The target is ureidoglycolate hydrolase from Bacillota, or possibly one domain of it.

Target sequence: MEPTALKKRIIQNINSDNFGKYGTVIEFTPGYREDFEIRVRQNDGGWRLAVFRVPNRTAQLMENHPNTKESFEPLQGTVLLIVAENSYPGQFEAFLLDKPVCLHEGVWHQVLALSVEAQVKIVENLEVRTEFHYFERDIEPIII

Starting nanobody, numbered sequentially like the target: EVQLVESGGGLVQAGGSLRLSCVASGITSISYNMAWYRQPPGNERDWVATIYPHRKAYADSVKGRFTVSRDNAKNTLYLQMNSLEPEDTATYYCWDNVRKIWGQGTLVTVSS

This is the structural model for those sequences.
Amino acid sequence: MEPTALKKRIIQNINSDNFGKYGTVIEFTPGYREDFEIRVRQNDGGWRLAVFRVPNRTAQLMENHPNTKESFEPLQGTVLLIVAENSYPGQFEAFLLDKPVCLHEGVWHQVLALSVEAQVKIVENLEVRTEFHYFERDIEPIII
Amino acid sequence: EVQLVESGGGLVQAGGSLRLSCVASGITSISYNMAWYRQPPGNERDWVATIYPHRKAYADSVKGRFTVSRDNAKNTLYLQMNSLEPEDTATYYCWDNVRKIWGQGTLVTVSS
């Protein structure tokens, strides 16, 4: 029964209601009155800031980092973000990366380019442990 | 047609080192998602290591001893194997997880 049916996911826009279990949306909390709001904080260790030219058109795997949060900021093009809770990698959701986010430690994730060129900015710890979850079948976006 | 050819295997004493290479032909670059697997005699293929853009992961049995790397200018994937143990004896295969192709394999024998 199971291998003949593919489970489809609707691509969602990011908001605080649908993304909170995966990470922090980097925008002001509604009603915050000051001009500076810390949304994510790390008290120890070094960090790095990078740009990533997304090569992926399909996802063969997701990754997670148990020892670092990881931000994704859209810089160029259109990017799809796939995420899942650590305990349920097969129950992933898909989001258009239309806002900067910072993933919690251990969240399964992958980014895909939906445009010819796509770039994201990444902030994370200097030292990054990585675990992979491999899909039985590659995940690909489709246009209906 | 794209082909993957492993080399660098051989007989080595326990505690020794080997460096395996996997050279891709028929393309301008190896894929962003490459891996090493190994098949011990009479057993299934086991995952060894994956290299992904800016990320690497290893099976628990090889962590700290094996290092996967790549050289895009040479279209080559590498596996540096240090502190080899007899349990590392296997045929080692490279895997292109985007194109879904296996290399031909290179045998590594680790003697006591």

All structures and binding effects here are model predictions, and experiments might show something different.

## Mutant 1

In the binder, Tyr32 packs on the target's Pro55 and Asn56 and hydrogen-bonds to its Gln60, His54 rests on its Phe52, and Arg55 forms salt bridges with its Glu63, Glu70 and Glu124. Does predicted binding go up, go down or stay flat after Tyr32Asp/His54Leu/Arg55Lys?

Down, sharply. No reliable pose emerges, and the starting design remains the current lead. Lysine keeps the charge but may be unable to bridge three carboxylates as arginine does.

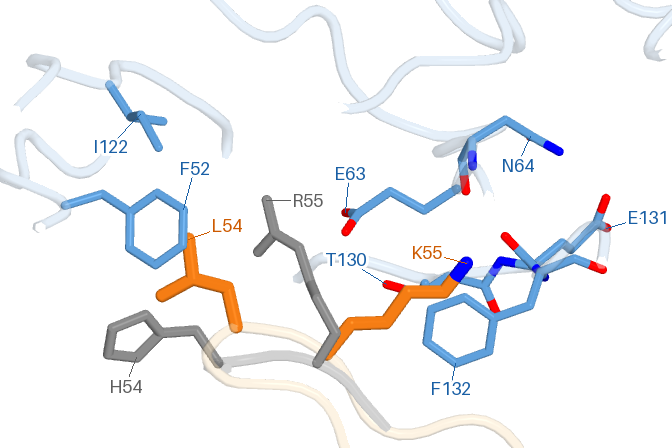
Arg55Lys and His54Leu, overlaid on the earlier pose near the target's Phe52 and Glu63, with old side chains gray, new ones orange and target residues blue. Throughout, dashed lines are the polar contacts of just the one model drawn; only those that persist from model to model count as bonds in the text.

## Mutant 2

Besides Tyr32, this mutant changes binder Thr50 and Ala57. Both lie against the target's Phe132, and Thr50 hydrogen-bonds to its Tyr134. Should Tyr32Phe/Thr50Ser/Ala57Asp be predicted better, worse or tied?

Much worse, with no dependable placement. Two mutations are conservative, while aspartate would put a charge against an aromatic ring, a plausible but unproven cause.

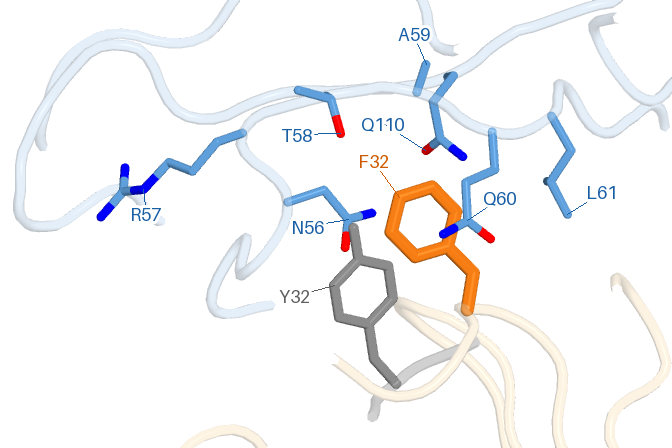
Tyr32Phe near the target's Asn56, Gln60 and Leu61.

## Mutant 3

The binder's Tyr52 hydrogen-bonds to target Asn56 and Gln110 and packs on Leu61. What is the expected outcome of Tyr52Trp/Arg55Glu/Ala57Leu, which also alters the binder's salt-bridging arginine and its alanine on target Phe132?

Predicted binding is greatly diminished. The complex cannot be modelled with confidence. The target's three glutamates would likely repel a fourth, and the two larger side chains may not fit.

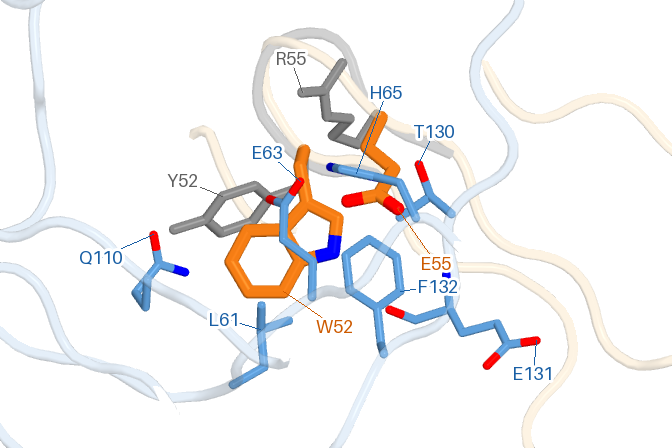
Arg55Glu and Tyr52Trp, overlaid on the earlier pose near the target's Leu61, Glu63 and Gln110.

## Mutant 4

Binder Asn33 hydrogen-bonds to the target's Gln60. Is predicted binding improved by Asn33Gln/Tyr52His/Arg55Lys, which swaps this residue, the tyrosine at target Gln110 and the arginine for related side chains?

It appears not; it worsens greatly, leaving no convincing pose. Similar chemistry may not suffice where hydrogen bonds depend on exact reach.

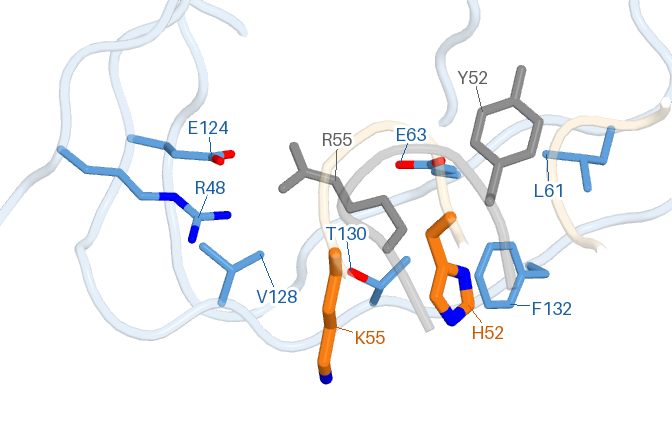
Arg55Lys and Tyr52His near the target's Leu61, Glu63 and Glu124.

## Mutant 5

The binder's Pro53 packs on target Phe52, its Lys56 grazes target Thr130 and Phe132, and its Tyr32 bonds to target Gln60. After Tyr32Asn/Pro53Tyr/Lys56Thr, is modelled binding up, down or flat?

Up, and all three mutations pass into the current lead. Binder Tyr53 packs on the target's Pro55, while Asn32 makes no lasting contact and Thr56 hardly any. Elsewhere, the binder's Asn33 and Asn97 gain hydrogen bonds to target Tyr134 as its Thr50 loses one, and its Lys100 loses a salt bridge to target Asp138. Aromatic rings pack well on proline, which may explain the gain, though no mutation is tested alone.

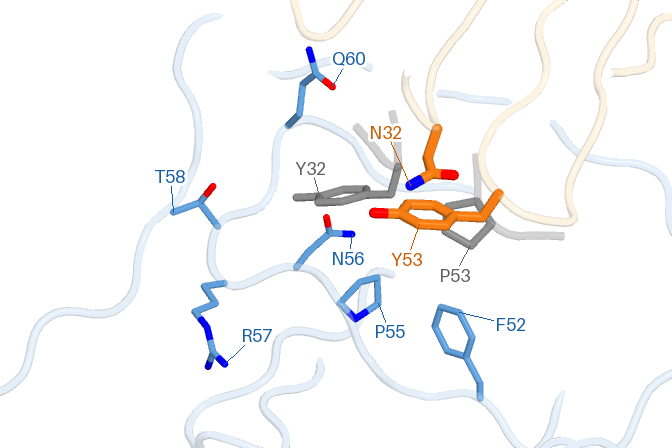
Tyr32Asn and Pro53Tyr near the target's Phe52, Pro55 and Gln60.

## Mutant 6

Binder Thr50 and Tyr52 now both lie on the target's Phe132, and Tyr52 still hydrogen-bonds to target Asn56 and Gln110. Is Thr50Ser/Tyr52Lys predicted to be better, worse or a tie?

Far worse, and its position on the target is uncertain. Losing a methyl group and a ring probably removes nonpolar packing that flexible lysine cannot replace.

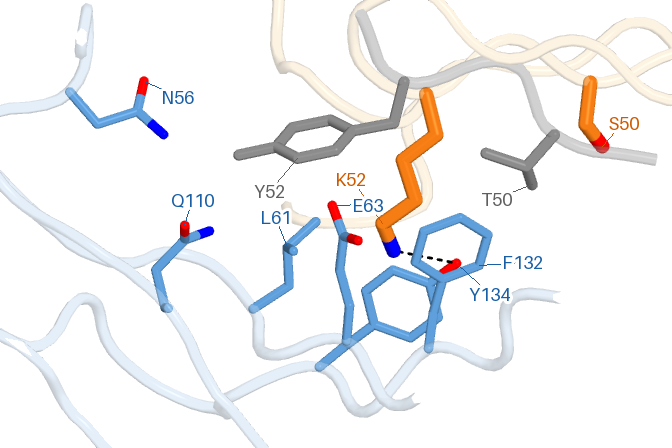
Tyr52Lys and Thr50Ser near the target's Leu61, Gln110 and Phe132.

## Mutant 7

The binder's Asn33 and Asn97 each hydrogen-bond to target Gln60 and Tyr134, with Asn97 reaching Gln60 through its backbone. What outcome is expected from Asn33Tyr/Asn97Leu?

Binding is predicted to be much weaker, with no trustworthy pose. Tyrosine may crowd this polar spot, and leucine's side chain cannot hydrogen-bond.

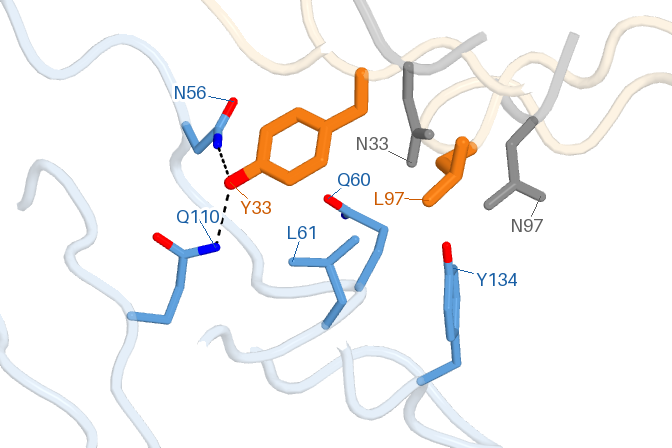
Asn33Tyr and Asn97Leu near the target's Gln60 and Tyr134.

## Mutant 8

Binder Tyr53 sits on the target's Pro55, and binder Arg55 supplements its salt bridges with a hydrogen bond to target His65. Does Tyr53Pro/Arg55Val improve the prediction?

Apparently not; predicted binding falls steeply and no clear pose remains. Proline is the starting residue, so suspicion falls mainly on valine, which is too short for the target's glutamates and carries no charge.

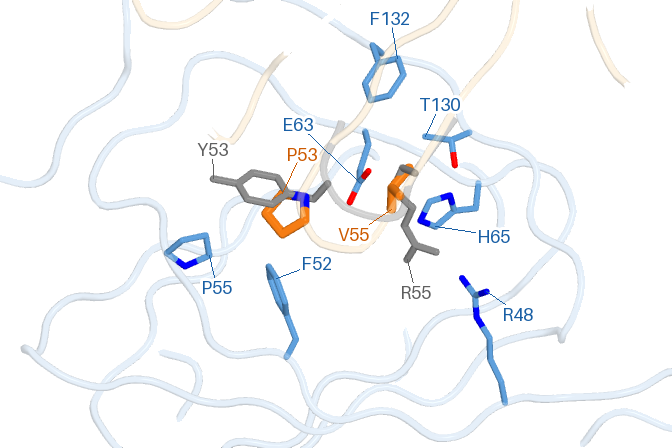
Arg55Val and Tyr53Pro near the target's Phe52, Pro55, Glu63 and His65.

## Mutant 9

In the binder, Arg55 engages the target's glutamates, Thr56 brushes its Thr130, and Asn97 bonds to its Gln60 and Tyr134. Does Arg55Trp/Thr56Ile/Asn97Asp move predicted binding up, down or not at all?

A long way down. Binder Trp55 packs on target Phe52, Glu63, His65 and Thr130 but forms no salt bridges. Ile56 stays peripheral, and Asp97 touches the asparagine's partners without hydrogen-bonding. Packing seems a poor substitute for these polar interactions.

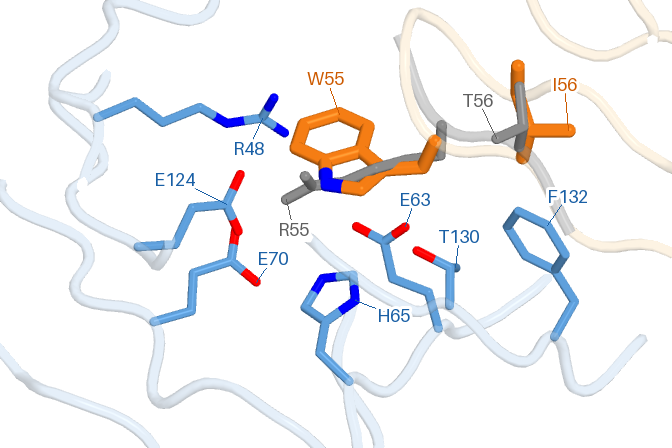
Arg55Trp and Thr56Ile near the target's Glu63, Glu70, Glu124 and Thr130.

## Mutant 10

This mutant replaces the binder's tyrosine on target Pro55, its arginine among the glutamates and its asparagine at target Tyr134. Would you predict Tyr53Trp/Arg55Phe/Asn97Asp to be better, worse or level?

Much worse, without a credible pose. Phenylalanine offers the target's acidic cluster no opposing charge, and that loss may mask whatever tryptophan does.

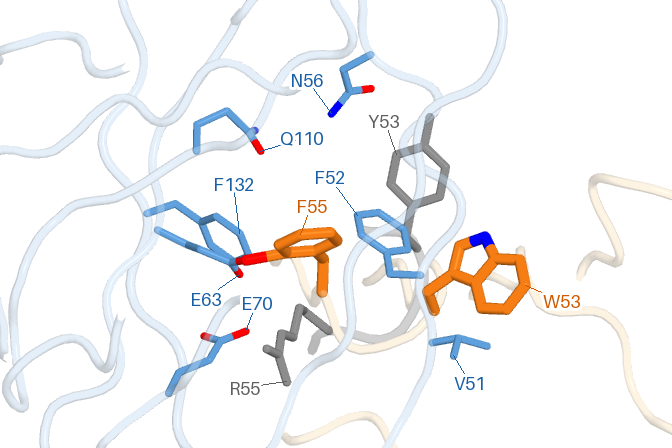
Arg55Phe and Tyr53Trp near the target's Phe52, Glu63 and Glu70.

## Mutant 11

Binder Asn33 bonds to target Gln60 and Tyr134, while binder Tyr52 and Ala57 share target Phe132. What should we expect of Asn33His/Tyr52Lys/Ala57Val?

A large loss of predicted binding. No pose is well supported. Lysine again removes the tyrosine ring, and branched valine may be too bulky for alanine's place.

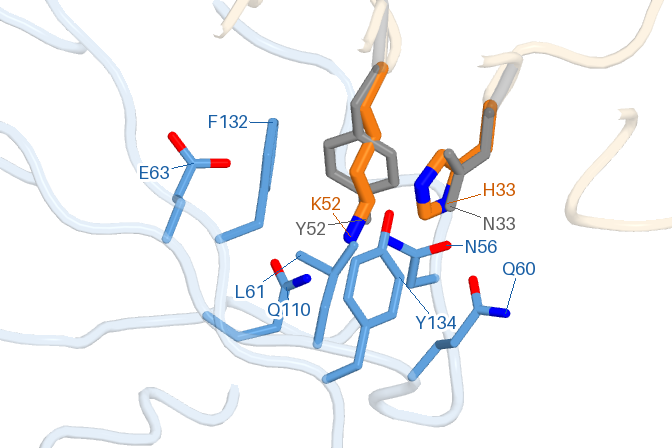
Tyr52Lys and Asn33His, overlaid on the earlier pose near the target's Gln60, Gln110 and Phe132.

## Mutant 12

The binder's Tyr52 bonds to target Asn56 and Gln110, its Arg55 to the glutamates, and its Ala57 touches target Phe132. Is the binder predicted to benefit from Tyr52Phe/Arg55Tyr/Ala57His?

It appears not; the prediction is far poorer and the pose unresolved. A hydroxyl and a positive charge disappear as bulk is added, and any of these could be responsible.

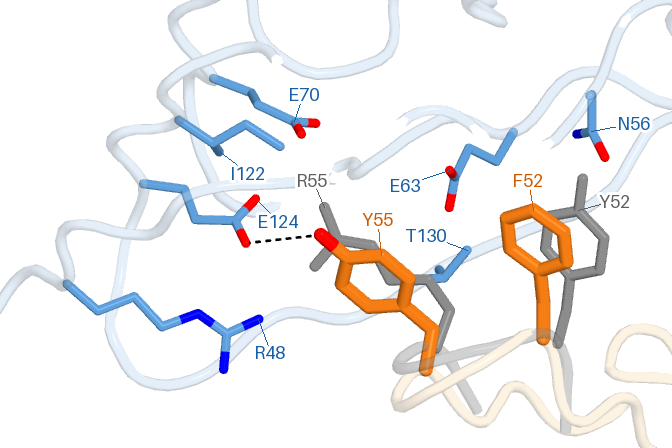
Arg55Tyr and Tyr52Phe near the target's Asn56, Glu63, Glu70 and Glu124.

## Mutant 13

Binder Tyr53 packs on target Pro55, and binder Ala57 on target Phe132. Is expected binding higher, lower or unchanged after Tyr53Phe/Ala57Gly?

Higher, so both mutations join the current lead. Binder Phe53 covers the target's Phe52 as well as Pro55, and Gly57 makes only faint contact. Binder Thr50 packs on target Tyr134 and regains its hydrogen bond there, while binder Asn33 loses its own and His54 leaves target Phe52. Phenylalanine may suit this nonpolar patch better, or glycine may let the loop settle closer.

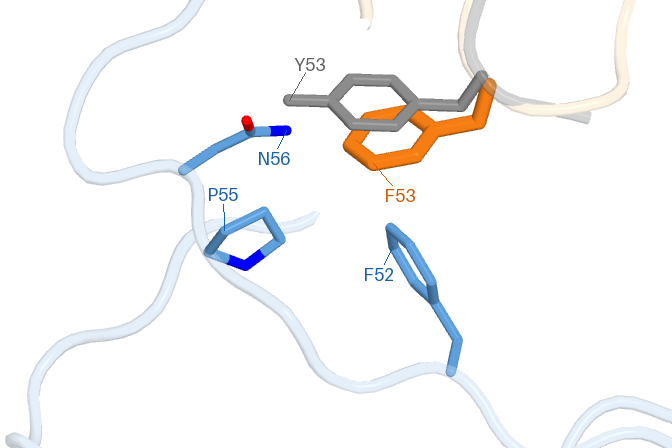
Tyr53Phe near the target's Phe52, Pro55 and Asn56.

## Mutant 14

The binder's Asn33 now skims target Gln60 and Leu61, its Gly57 skims target Thr130 and Phe132, and its Asn97 packs on Gln60. Will Asn33Arg/Gly57Thr/Asn97Asp be modelled as better, worse or equal?

Far worse, with no settled placement. Light contact need not mean spare room: arginine and threonine may simply be too large, though the aspartate could also contribute.

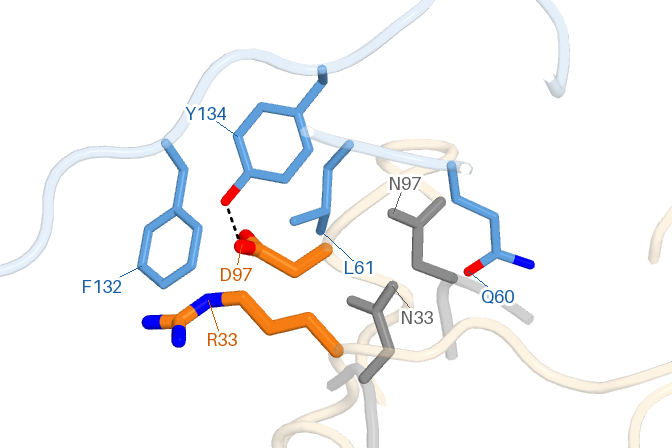
Asn33Arg and Asn97Asp near the target's Gln60, Leu61 and Tyr134.

## Mutant 15

Binder Tyr52 packs on target Leu61, Glu63 and Phe132 and bonds to Asn56 and Gln110. Binder Lys100 again pairs with target Asp138, and Asn33 contributes little contact. What is the likely result of Asn33Thr/Tyr52Ala/Lys100Gly?

Modelled binding is far weaker. The binder's Ala52 reaches only target Phe132, Thr33 just brushes target Leu61, and Gly100 has no stable partner. An earlier lead managed without the lysine's salt bridge, so the missing tyrosine is the likelier cause.

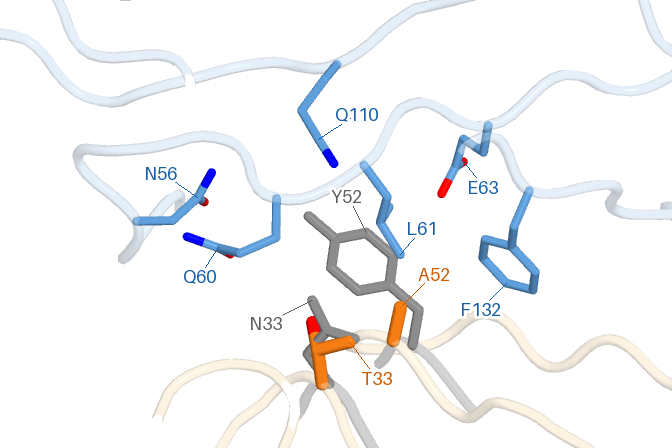
Tyr52Ala and Asn33Thr near the target's Leu61, Gln110 and Phe132.

## Mutant 16

The binder's Tyr52 lies against target Leu61 and Glu63, and its Phe53 against target Phe52 and Pro55. Does Tyr52Glu/Phe53Ile help predicted binding?

Seemingly not; it drops heavily, and no firm pose is found. Glutamate would bring like charge near the target's Glu63, while isoleucine lacks a flat face for the nonpolar patch.

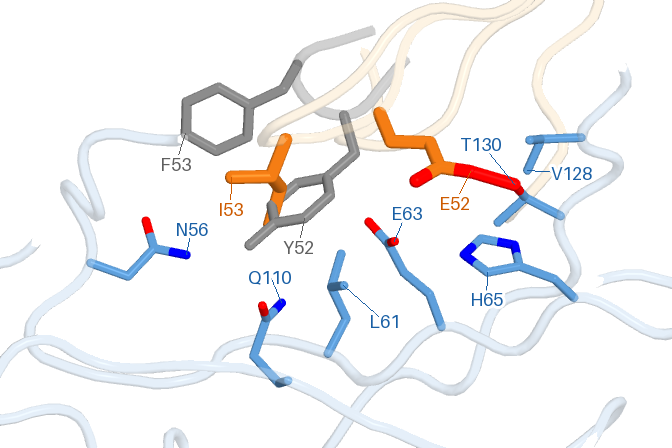
Tyr52Glu and Phe53Ile near the target's Leu61, Glu63 and Gln110.

## Mutant 17

Binder Thr28 and Asn32 have no consistent target contacts, and binder Asn97 packs on target Gln60. With Thr28Val/Asn32Tyr/Asn97His, does predicted binding rise, fall or hold?

It rises, and this mutant becomes the current lead. The binder's restored Tyr32 packs on target Pro55 and Gln60 and hydrogen-bonds to Gln60, while His97 packs on target Tyr134. Binder Val28 makes no steady contact, and Tyr52 loses its bond to target Asn56. The two new rings plausibly supply the gain, but their shares are unknown.

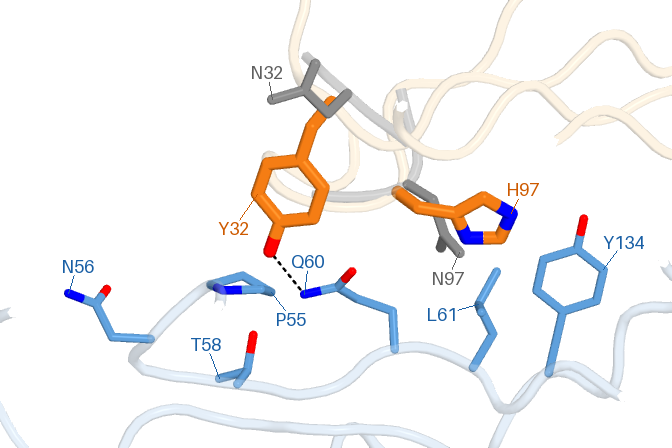
Asn97His and Asn32Tyr near the target's Pro55, Gln60 and Tyr134.

## Mutant 18

Binder Phe53 spans target Phe52 and Pro55, and binder His97 rests on target Tyr134. Is Phe53Pro/His97Asn, which restores two starting residues, predicted better, worse or tied?

Much worse. Binder Pro53 touches only target Phe52, and Asn97 returns to target Gln60. The binder's Tyr32 and Tyr52 regain contact with target Asn56, and its His54 with Phe52, evidently without compensating. At least one of the two rings therefore seems important.

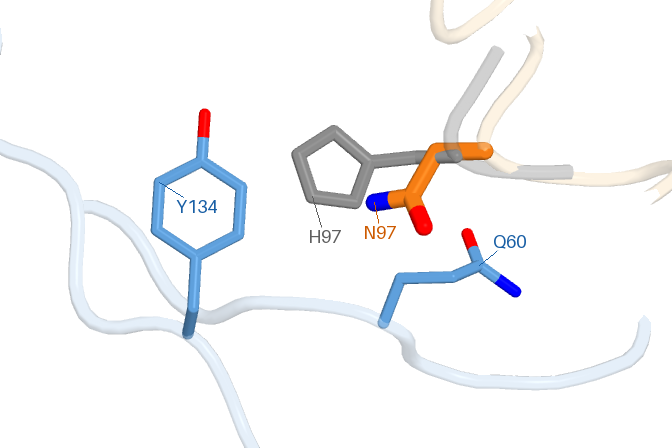
His97Asn near the target's Gln60 and Tyr134.

## What the predictions favor

The best design is mutant 17, which differs from the start by Thr28Val/Pro53Phe/Lys56Thr/Ala57Gly/Asn97His. It is predicted to bind far better, with a confidently modelled interface.

Final sequence: EVQLVESGGGLVQAGGSLRLSCVASGIVSISYNMAWYRQPPGNERDWVATIYFHRTGYADSVKGRFTVSRDNAKNTLYLQMNSLEPEDTATYYCWDHVRKIWGQGTLVTVSS

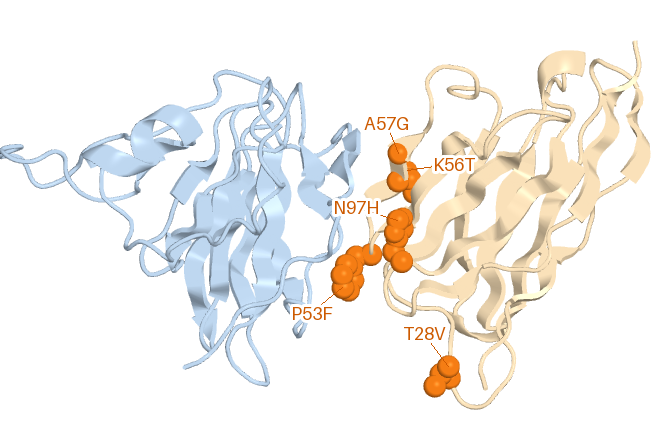
The whole final complex, with the target pale blue, the binder pale orange and side chains that differ from the start as orange spheres.

The predictions favor a binder anchored in CDR2. Its Arg55 pairs with the target's Glu63, Glu70 and Glu124 and bonds to His65, despite the like charge of target Arg48 nearby. Its Tyr52 offers a ring to target Leu61 and Phe132 and a hydroxyl to Gln110. Every mutant replacing either residue fares far worse, although each carries other mutations too.

Around these anchors, the models prefer rings: binder Phe53 on target Phe52 and Pro55, binder Tyr32 on target Pro55 and Gln60, and binder His97 on target Tyr134. The binder's Trp47 and Thr50 add packing and hydrogen bonds at Tyr134, and its compact, polar Asn33 bonds to Gln60. Binder Lys100 pairs with target Asp138, though this appears less essential.

The predictions argue against losing the arginine, even to lysine, and against replacing binder Tyr52 or Asn33. They also disfavor anything larger than alanine at binder position 57, and aspartate or leucine at position 97.